The target is a BetR N-terminal domain-containing transcription regulator from Rathayibacter, or possibly one domain of it: MNDALHPDPGTAVVIDAVNRSHRSHASIARSLGISDSTMHRKMTCKSPMTVAEADRICRTLRTTFSAELRRAQV

Our starting binder is a nanobody: AVQLQASGGGFVQPGGSLRLSCAASGFTVDSYPMGWFRQAPGKEREFVSYIGAYGAGRYYADSVKGRFTISRDNSKNTVYLQMNSLRAEDTATYYCAKRSPSGRYDSAESVEYWGQGTQVTVSS

Here is the predicted structure of the unmutated complex.
Amino acid sequence: MNDALHPDPGTAVVIDAVNRSHRSHASIARSLGISDSTMHRKMTCKSPMTVAEADRICRTLRTTFSAELRRAQV
Amino acid sequence: AVQLQASGGGFVQPGGSLRLSCAASGFTVDSYPMGWFRQAPGKEREFVSYIGAYGAGRYYADSVKGRFTISRDNSKNTVYLQMNSLRAEDTATYYCAKRSPSGRYDSAESVEYWGQGTQVTVSS
Repeated sequence: MNDALHPDPGTAVVIDAVNRSHRSHASIARSLGISDSTMHRKMTCKSPMTVAEADRICRTLRTTFSAELRRAQV
Repeated sequence: AVQLQASGGGFVQPGGSLRLSCAASGFTVDSYPMGWFRQAPGKEREFVSYIGAYGAGRYYADSVKGRFTISRDNSKNTVYLQMNSLRAEDTATYYCAKRSPSGRYDSAESVEYWGQGTQVTVSS
């Protein structure tokens, strides 16, 4: 059984937004009120990221999930 | 098993061009961030370029912006680095990298697997 995990396109968009922000995962996790391990699992695709979670992460970065989806589609 | 086979290096005059290829097996390149790093003798391995999963983000070291382009051909499961306007300081061994889904785009710490290097030599 090979359960190699990888992002879906929406998650990949969030990962890119975090990369551009230069924010640490720990600082984002604190802003969201979740543990570092929970944040790590979502960013490494070990647990799913919902649209609501994606948008919450983007809002900590002063943007929105919909804005980031549009950026990735250009 | 993950394998990354980098090729396309060689000798070239300043101003010349080369295209490096990184053929991958054991995973789908489109689903993971991929990158290129380089290492000149006596120096630390340095970031060159990054392409995000599904094309979500392309980044370049400042020293190569405008001259190098990273791309991907999913039908061949291959990542490319097009290198134009080559300079002597671009001389190095170039390494393809399969990266963690997360992590700073320029960090070698987030690299899960390194390919074998391919030598690029730019000589006047």

Let's look at the site. The binder's CDR1 loop rests on target His6, CDR2 runs from there along the helix carrying target Ala12 and Asp16, and CDR3 reaches target Asn19, His22 and Met43 through Cys45. Every structure and outcome here is computed by a model, and none is measured. Numbering is sequential along each chain, with no antibody scheme.

## Design 1: positions 31 and 54

Serine 31 to asparagine, with tyrosine 54 to phenylalanine — predicted call: worse. Binder Ser31 lies against target His6, while Tyr54 hydrogen-bonds to that histidine and the target's Pro7 backbone. Phenylalanine lacks the hydroxyl, but the model cannot place this variant reliably.

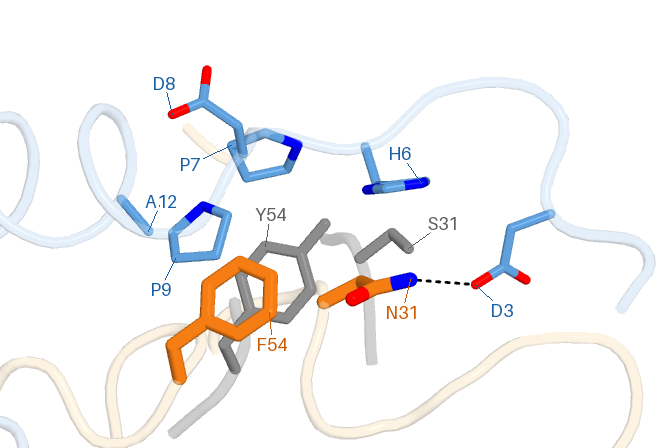
Tyrosine 54 to phenylalanine and serine 31 to asparagine, old side chains gray and new orange, with target residues including His6 and Pro7 in blue. These views use one predicted model apiece and draw its polar contacts as dashes; the description keeps to bonds found in a majority of the models.

## Design 2: position 57

Where we swap glycine 57 to lysine, predicted affinity slips. The glycine only grazes target Asp16. We might imagine a salt bridge from lysine, but there is no dependable structure to explain the result.

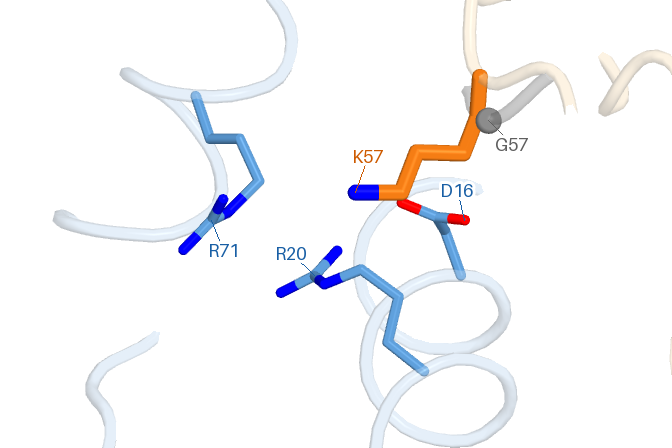
Glycine 57 to lysine, laid onto the earlier pose, with target Asp16, Arg20 and Arg71.

## Design 3: positions 32 and 102

Given tyrosine 32 to isoleucine and serine 102 to arginine, the nanobody is expected to bind worse. The original residues touch target His6 and Met43, respectively. Losing a ring or adding a bulky charge could hurt, though the new arrangement is uncertain.

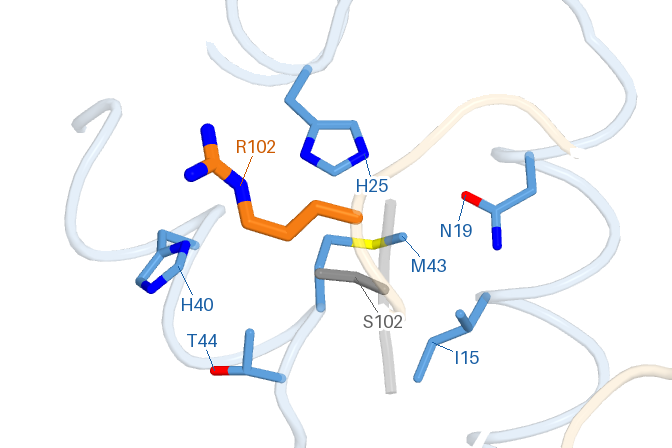
Serine 102 to arginine, with target His40, Met43 and Thr44.

## Design 4: positions 53, 54 and 104

It would seem that alanine 53 to tryptophan, tyrosine 54 to arginine and arginine 104 to histidine leave modelled affinity lower. Beforehand, binder Ala53 skims target Pro7 and Ala12, Tyr54 covers both, and Arg104 hydrogen-bonds to target His22. Afterwards we have no trustworthy pose, and cannot assign blame.

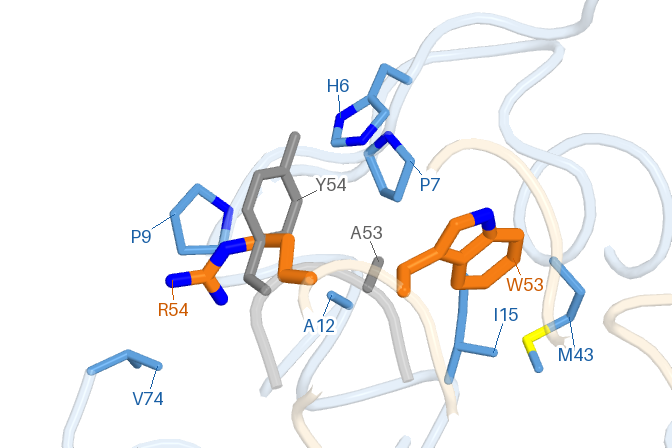
Tyrosine 54 to arginine and alanine 53 to tryptophan, with target Pro7, Pro9 and Ala12.

## Design 5: positions 54, 56 and 105

When we introduce tyrosine 54 to serine, alanine 56 to leucine and tyrosine 105 to tryptophan, the predicted complex is weaker. We remove the ring covering target Pro7 through Pro9 and add bulk opposite target Ala12 and Asn19. The new contacts are unresolved.

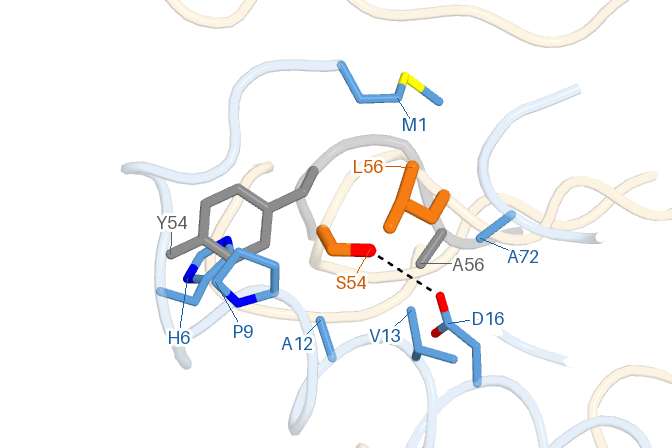
Tyrosine 54 to serine and alanine 56 to leucine, with target Pro9, Ala12 and Val13.

## Design 6: position 31

Due to serine 31 to asparagine, the modelled interaction is reinforced, and this replaces the start as our working design. Both residues lean on target His6, so the contacts don't explain the gain. It does point to phenylalanine 54 as the liability in design 1.

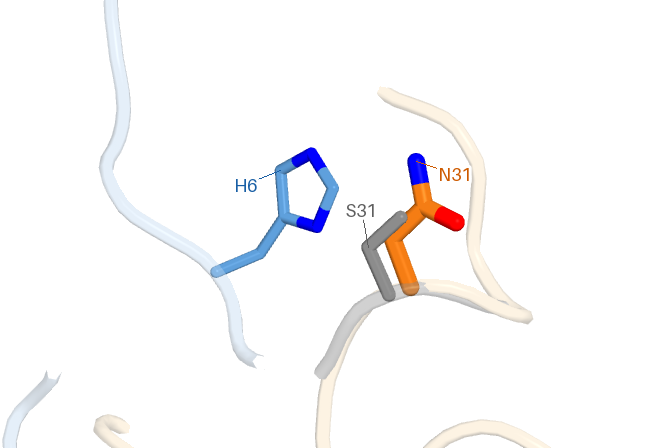
Serine 31 to asparagine, with target His6.

## Design 7: positions 32, 102 and 112

Tyrosine 32 to phenylalanine, serine 102 to alanine and glutamate 112 to aspartate — predicted call: better. Binder Phe32 keeps target His6 and adds Asp3, while binder Ala102 keeps target Thr44 and adds Met43. The binder's Tyr105 backbone gains a hydrogen bond to target Asn19, and its Asp112 makes no lasting contact. Shedding two hydroxyls may ease packing. We keep all three swaps.

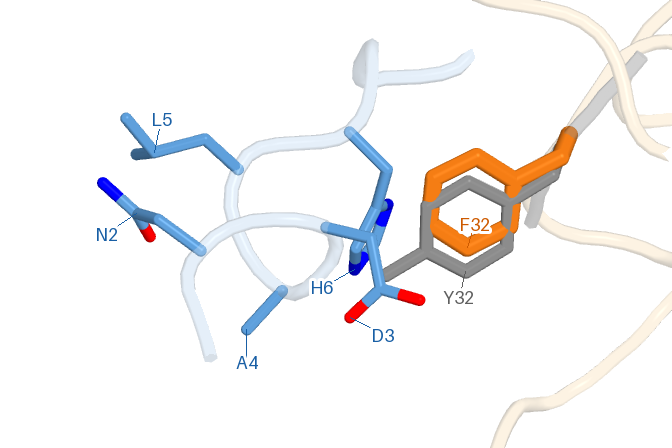
Tyrosine 32 to phenylalanine, with target Asp3, Leu5 and His6.

## Design 8: positions 29, 101 and 109

Where we swap valine 29 to alanine, proline 101 to leucine and glutamate 109 to aspartate, computed affinity slips. Of these, only position 101 steadily meets the target, at Pro7 and Cys45. Leucine adds target Thr44 and a backbone hydrogen bond to Asn19, but binder Ala102 loses its packing and Phe32 leaves target Asp3.

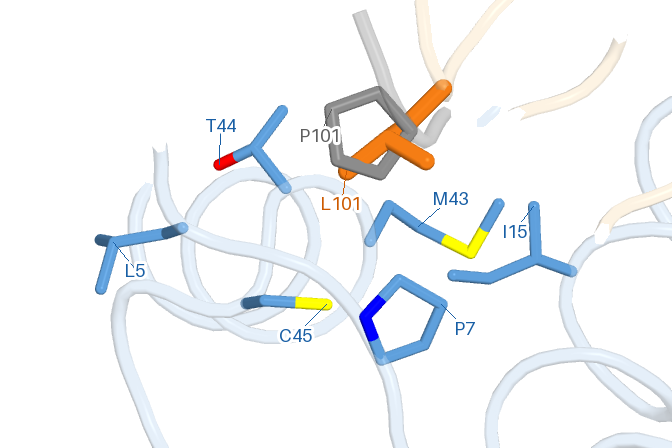
Proline 101 to leucine, with target Pro7, Thr44 and Cys45.

## Design 9: positions 101 and 109

Given just proline 101 to leucine and glutamate 109 to aspartate, the nanobody is expected to bind worse. So the decline doesn't require alanine 29. Leucine makes the same contacts as last time, while binder Tyr54 loses its hydrogen bond to target His6 and binder Ala56 shifts off target Ala12, which may be costly.

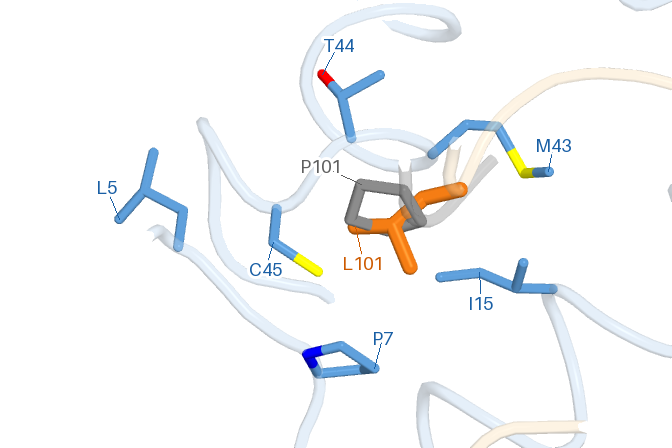
Proline 101 to leucine, with target Pro7, Met43 and Thr44.

## Design 10: positions 99 and 101

It would seem that arginine 99 to methionine with proline 101 to leucine leaves predicted affinity higher. Both join the working design. Binder Leu101 sits against target Pro7 and Thr44, and binder Phe32 trades target Asp3 for Leu5. Position 99 has no steady target contact before or after. Perhaps removing its charge helps the loop accommodate leucine, but the contacts don't settle it.

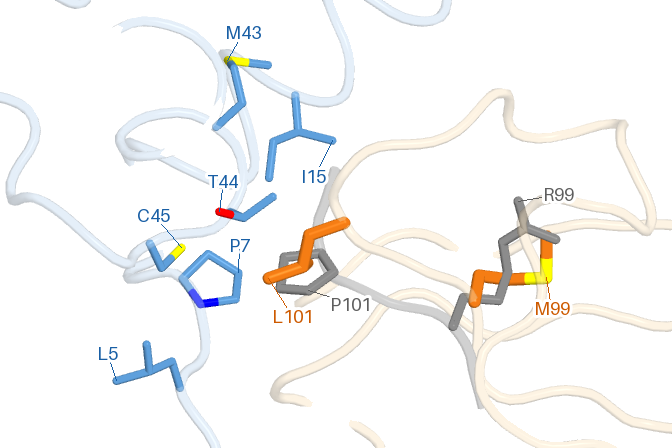
Proline 101 to leucine and arginine 99 to methionine, with target Leu5, Pro7 and Thr44.

## Design 11: positions 30, 31 and 109

When we introduce aspartate 30 to asparagine, asparagine 31 to tyrosine and glutamate 109 to aspartate, the modelled complex is tighter. Binder Tyr31 extends from target His6 to Asp3, which also regains binder Phe32 and forms hydrogen bonds with binder Thr28. Positions 30 and 109 make no steady contact. A broad ring and less negative charge plausibly suit this acidic stretch, and all three swaps carry forward.

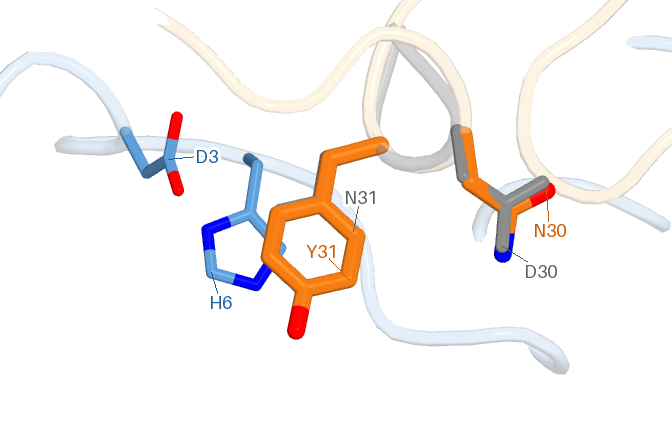
Asparagine 31 to tyrosine and aspartate 30 to asparagine, with target Asp3 and His6.

## Design 12: positions 26, 28 and 105

Due to glycine 26 to serine, threonine 28 to tyrosine and tyrosine 105 to leucine, the predicted interaction is undermined. Binder Ser26 gains a backbone hydrogen bond with target Asn2, but position 28 exchanges its hydrogen bonds to target Asp3 for packing. Position 105 leaves target Asn19 and His22 for Arg20, and binder Tyr50 loses its bond to Asn19. Those losses may outweigh the gains.

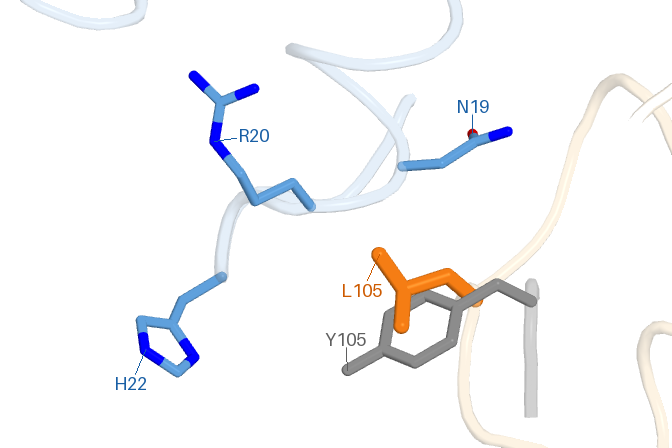
Tyrosine 105 to leucine, with target Asn19, Arg20 and His22.

## Design 13: positions 31 and 32

Tyrosine 31 to glutamine and phenylalanine 32 to serine — predicted call: worse. Both rings lie against target Asp3 and His6. Glutamine holds only His6 and serine holds neither, suggesting that this stretch prefers broad aromatic surfaces.

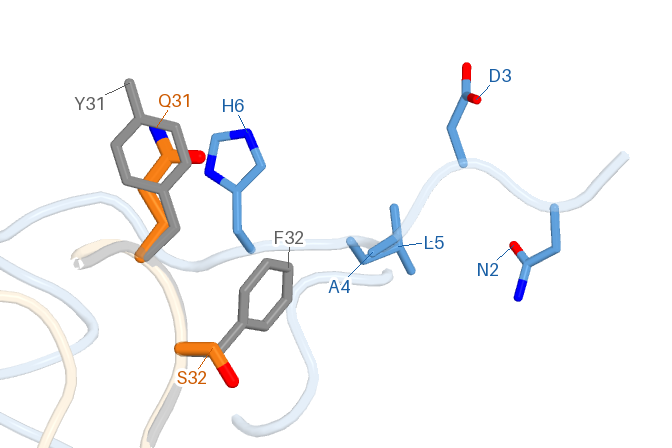
Tyrosine 31 to glutamine and phenylalanine 32 to serine, with target Asp3 and His6.

## Design 14: position 54

Where we swap tyrosine 54 to isoleucine, computed affinity falls sharply. Isoleucine still touches target Pro7, Asp8 and Pro9, but loses Ala12, Val74 and the hydrogen bond to Pro7's backbone. Taken with the phenylalanine variant, this suggests the site wants both the ring's reach and its hydroxyl.

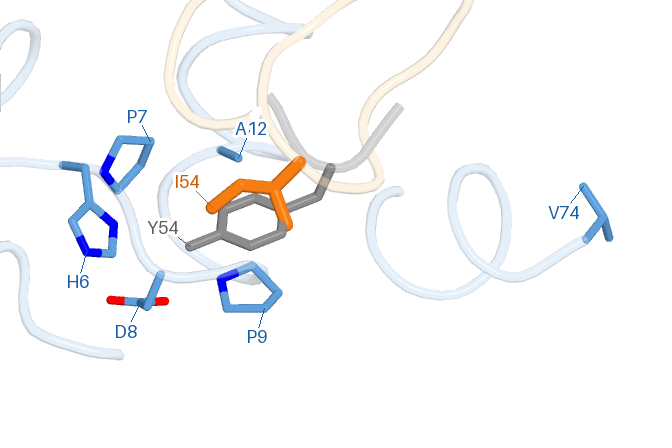
Tyrosine 54 to isoleucine, with target Pro7, Pro9, Ala12 and Val74.

## Design 15: positions 31, 32 and 56

Given tyrosine 31 to asparagine, phenylalanine 32 to asparagine and alanine 56 to serine, the nanobody is expected to bind far worse. Binder Ser56 stays on target Ala12, and binder Asn31 even hydrogen-bonds to target His6. But binder positions 28, 31 and 32 all let go of target Asp3, a likely source of the drop.

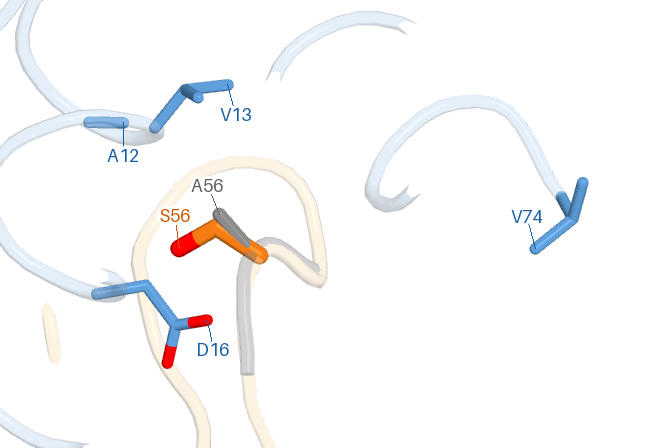
Alanine 56 to serine, with target Ala12, Val13 and Asp16.

## Design 16: position 31

It would seem that tyrosine 31 to phenylalanine leaves predicted affinity about where it was. Either ring covers target Asp3 and His6, so this hydroxyl appears dispensable. The working design keeps tyrosine.

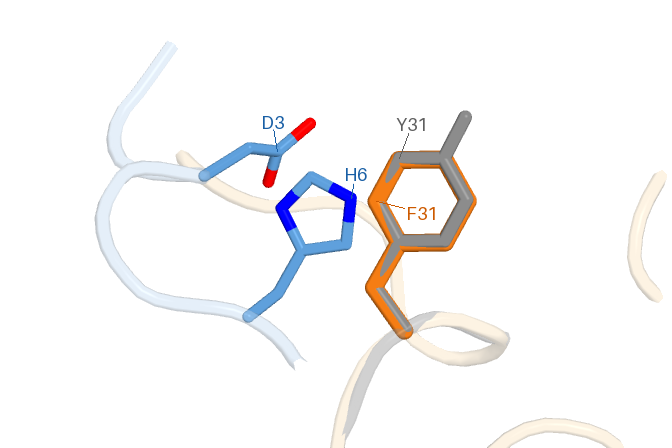
Tyrosine 31 to phenylalanine, with target Asp3 and His6.

## Design 17: position 50

When we introduce tyrosine 50 to glutamate, the modelled complex is much weaker. Tyrosine hydrogen-bonds to target Asn19, which the shorter glutamate scarcely reaches. Its charge may also sit poorly beside the helix bearing target Asp16.

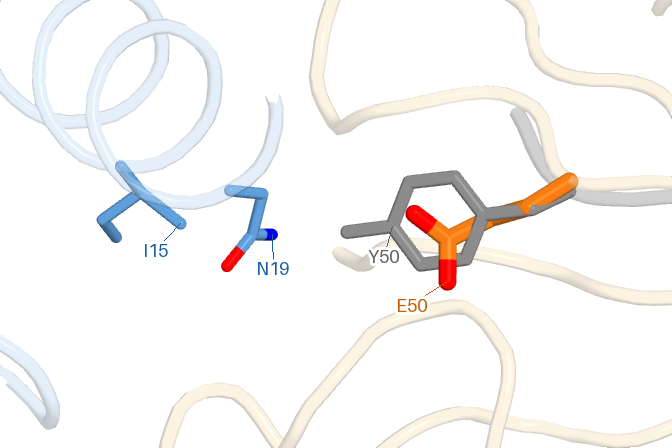
Tyrosine 50 to glutamate, with target Ile15 and Asn19.

## Design 18: positions 54 and 59

Due to tyrosine 54 to valine and tyrosine 59 to aspartate, the predicted interaction is severely undermined. Valine lacks the ring and hydroxyl that face target Pro7. Binder Tyr59 hydrogen-bonds to target Asp16, which an aspartate could repel. That is inference, since no reliable pose emerges.

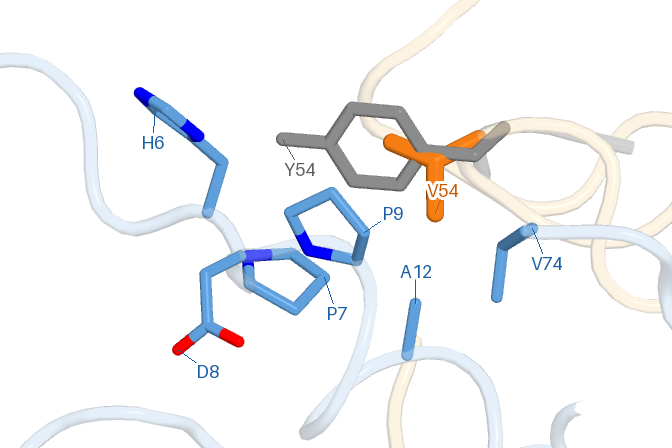
Tyrosine 54 to valine, with target Pro7, Pro9, Ala12 and Val74.

## Design 19: positions 31 and 101

Tyrosine 31 to aspartate and leucine 101 to tyrosine — predicted call: far worse. An acid replaces the ring beside target Asp3, and a larger side chain replaces the leucine against target Pro7 and Thr44. Repulsion and crowding are plausible, but the binder's placement is too uncertain to tell.

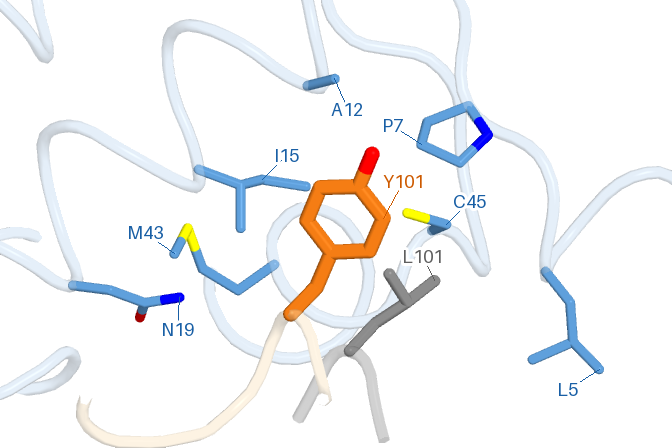
Leucine 101 to tyrosine, with target Pro7, Ile15 and Met43.

## What this target wants

The best overall is design 11, predicted to bind far better than the start, with a confidently modelled interface: AVQLQASGGGFVQPGGSLRLSCAASGFTVNYFPMGWFRQAPGKEREFVSYIGAYGAGRYYADSVKGRFTISRDNSKNTVYLQMNSLRAEDTATYYCAKMSLAGRYDSADSVDYWGQGTQVTVSS

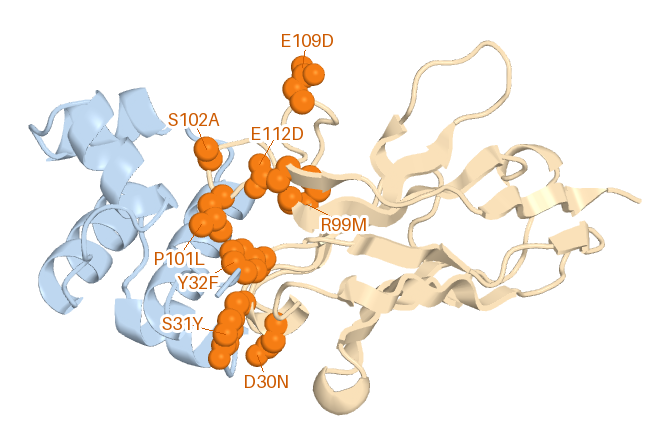
The final complex, target pale blue and binder pale orange, with side chains that differ from the start as orange spheres.

So what do the predictions favor? In the binder's CDR2, they favor three tyrosines: Tyr54 bonding to the target's Pro7 backbone, Tyr50 to its Asn19 and Tyr59 to its Asp16. Single swaps support the first two. Binder Ala56 offers a small side chain against target Ala12.

In CDR1, they favor aromatic rings at 31 and 32 over target Asp3 and His6, with either tyrosine or phenylalanine at 31, and binder Thr28 supplying hydrogen bonds. In CDR3, where swaps come only in groups, they favor Leu101, accompanied by Met99, against target Pro7 and Thr44, and binder Tyr105 against target Asn19 and His22.

They argue against replacing binder Tyr54, trading the CDR1 rings for smaller polar residues, and putting acids at binder positions 31, 50 or 59, near the target's own aspartates.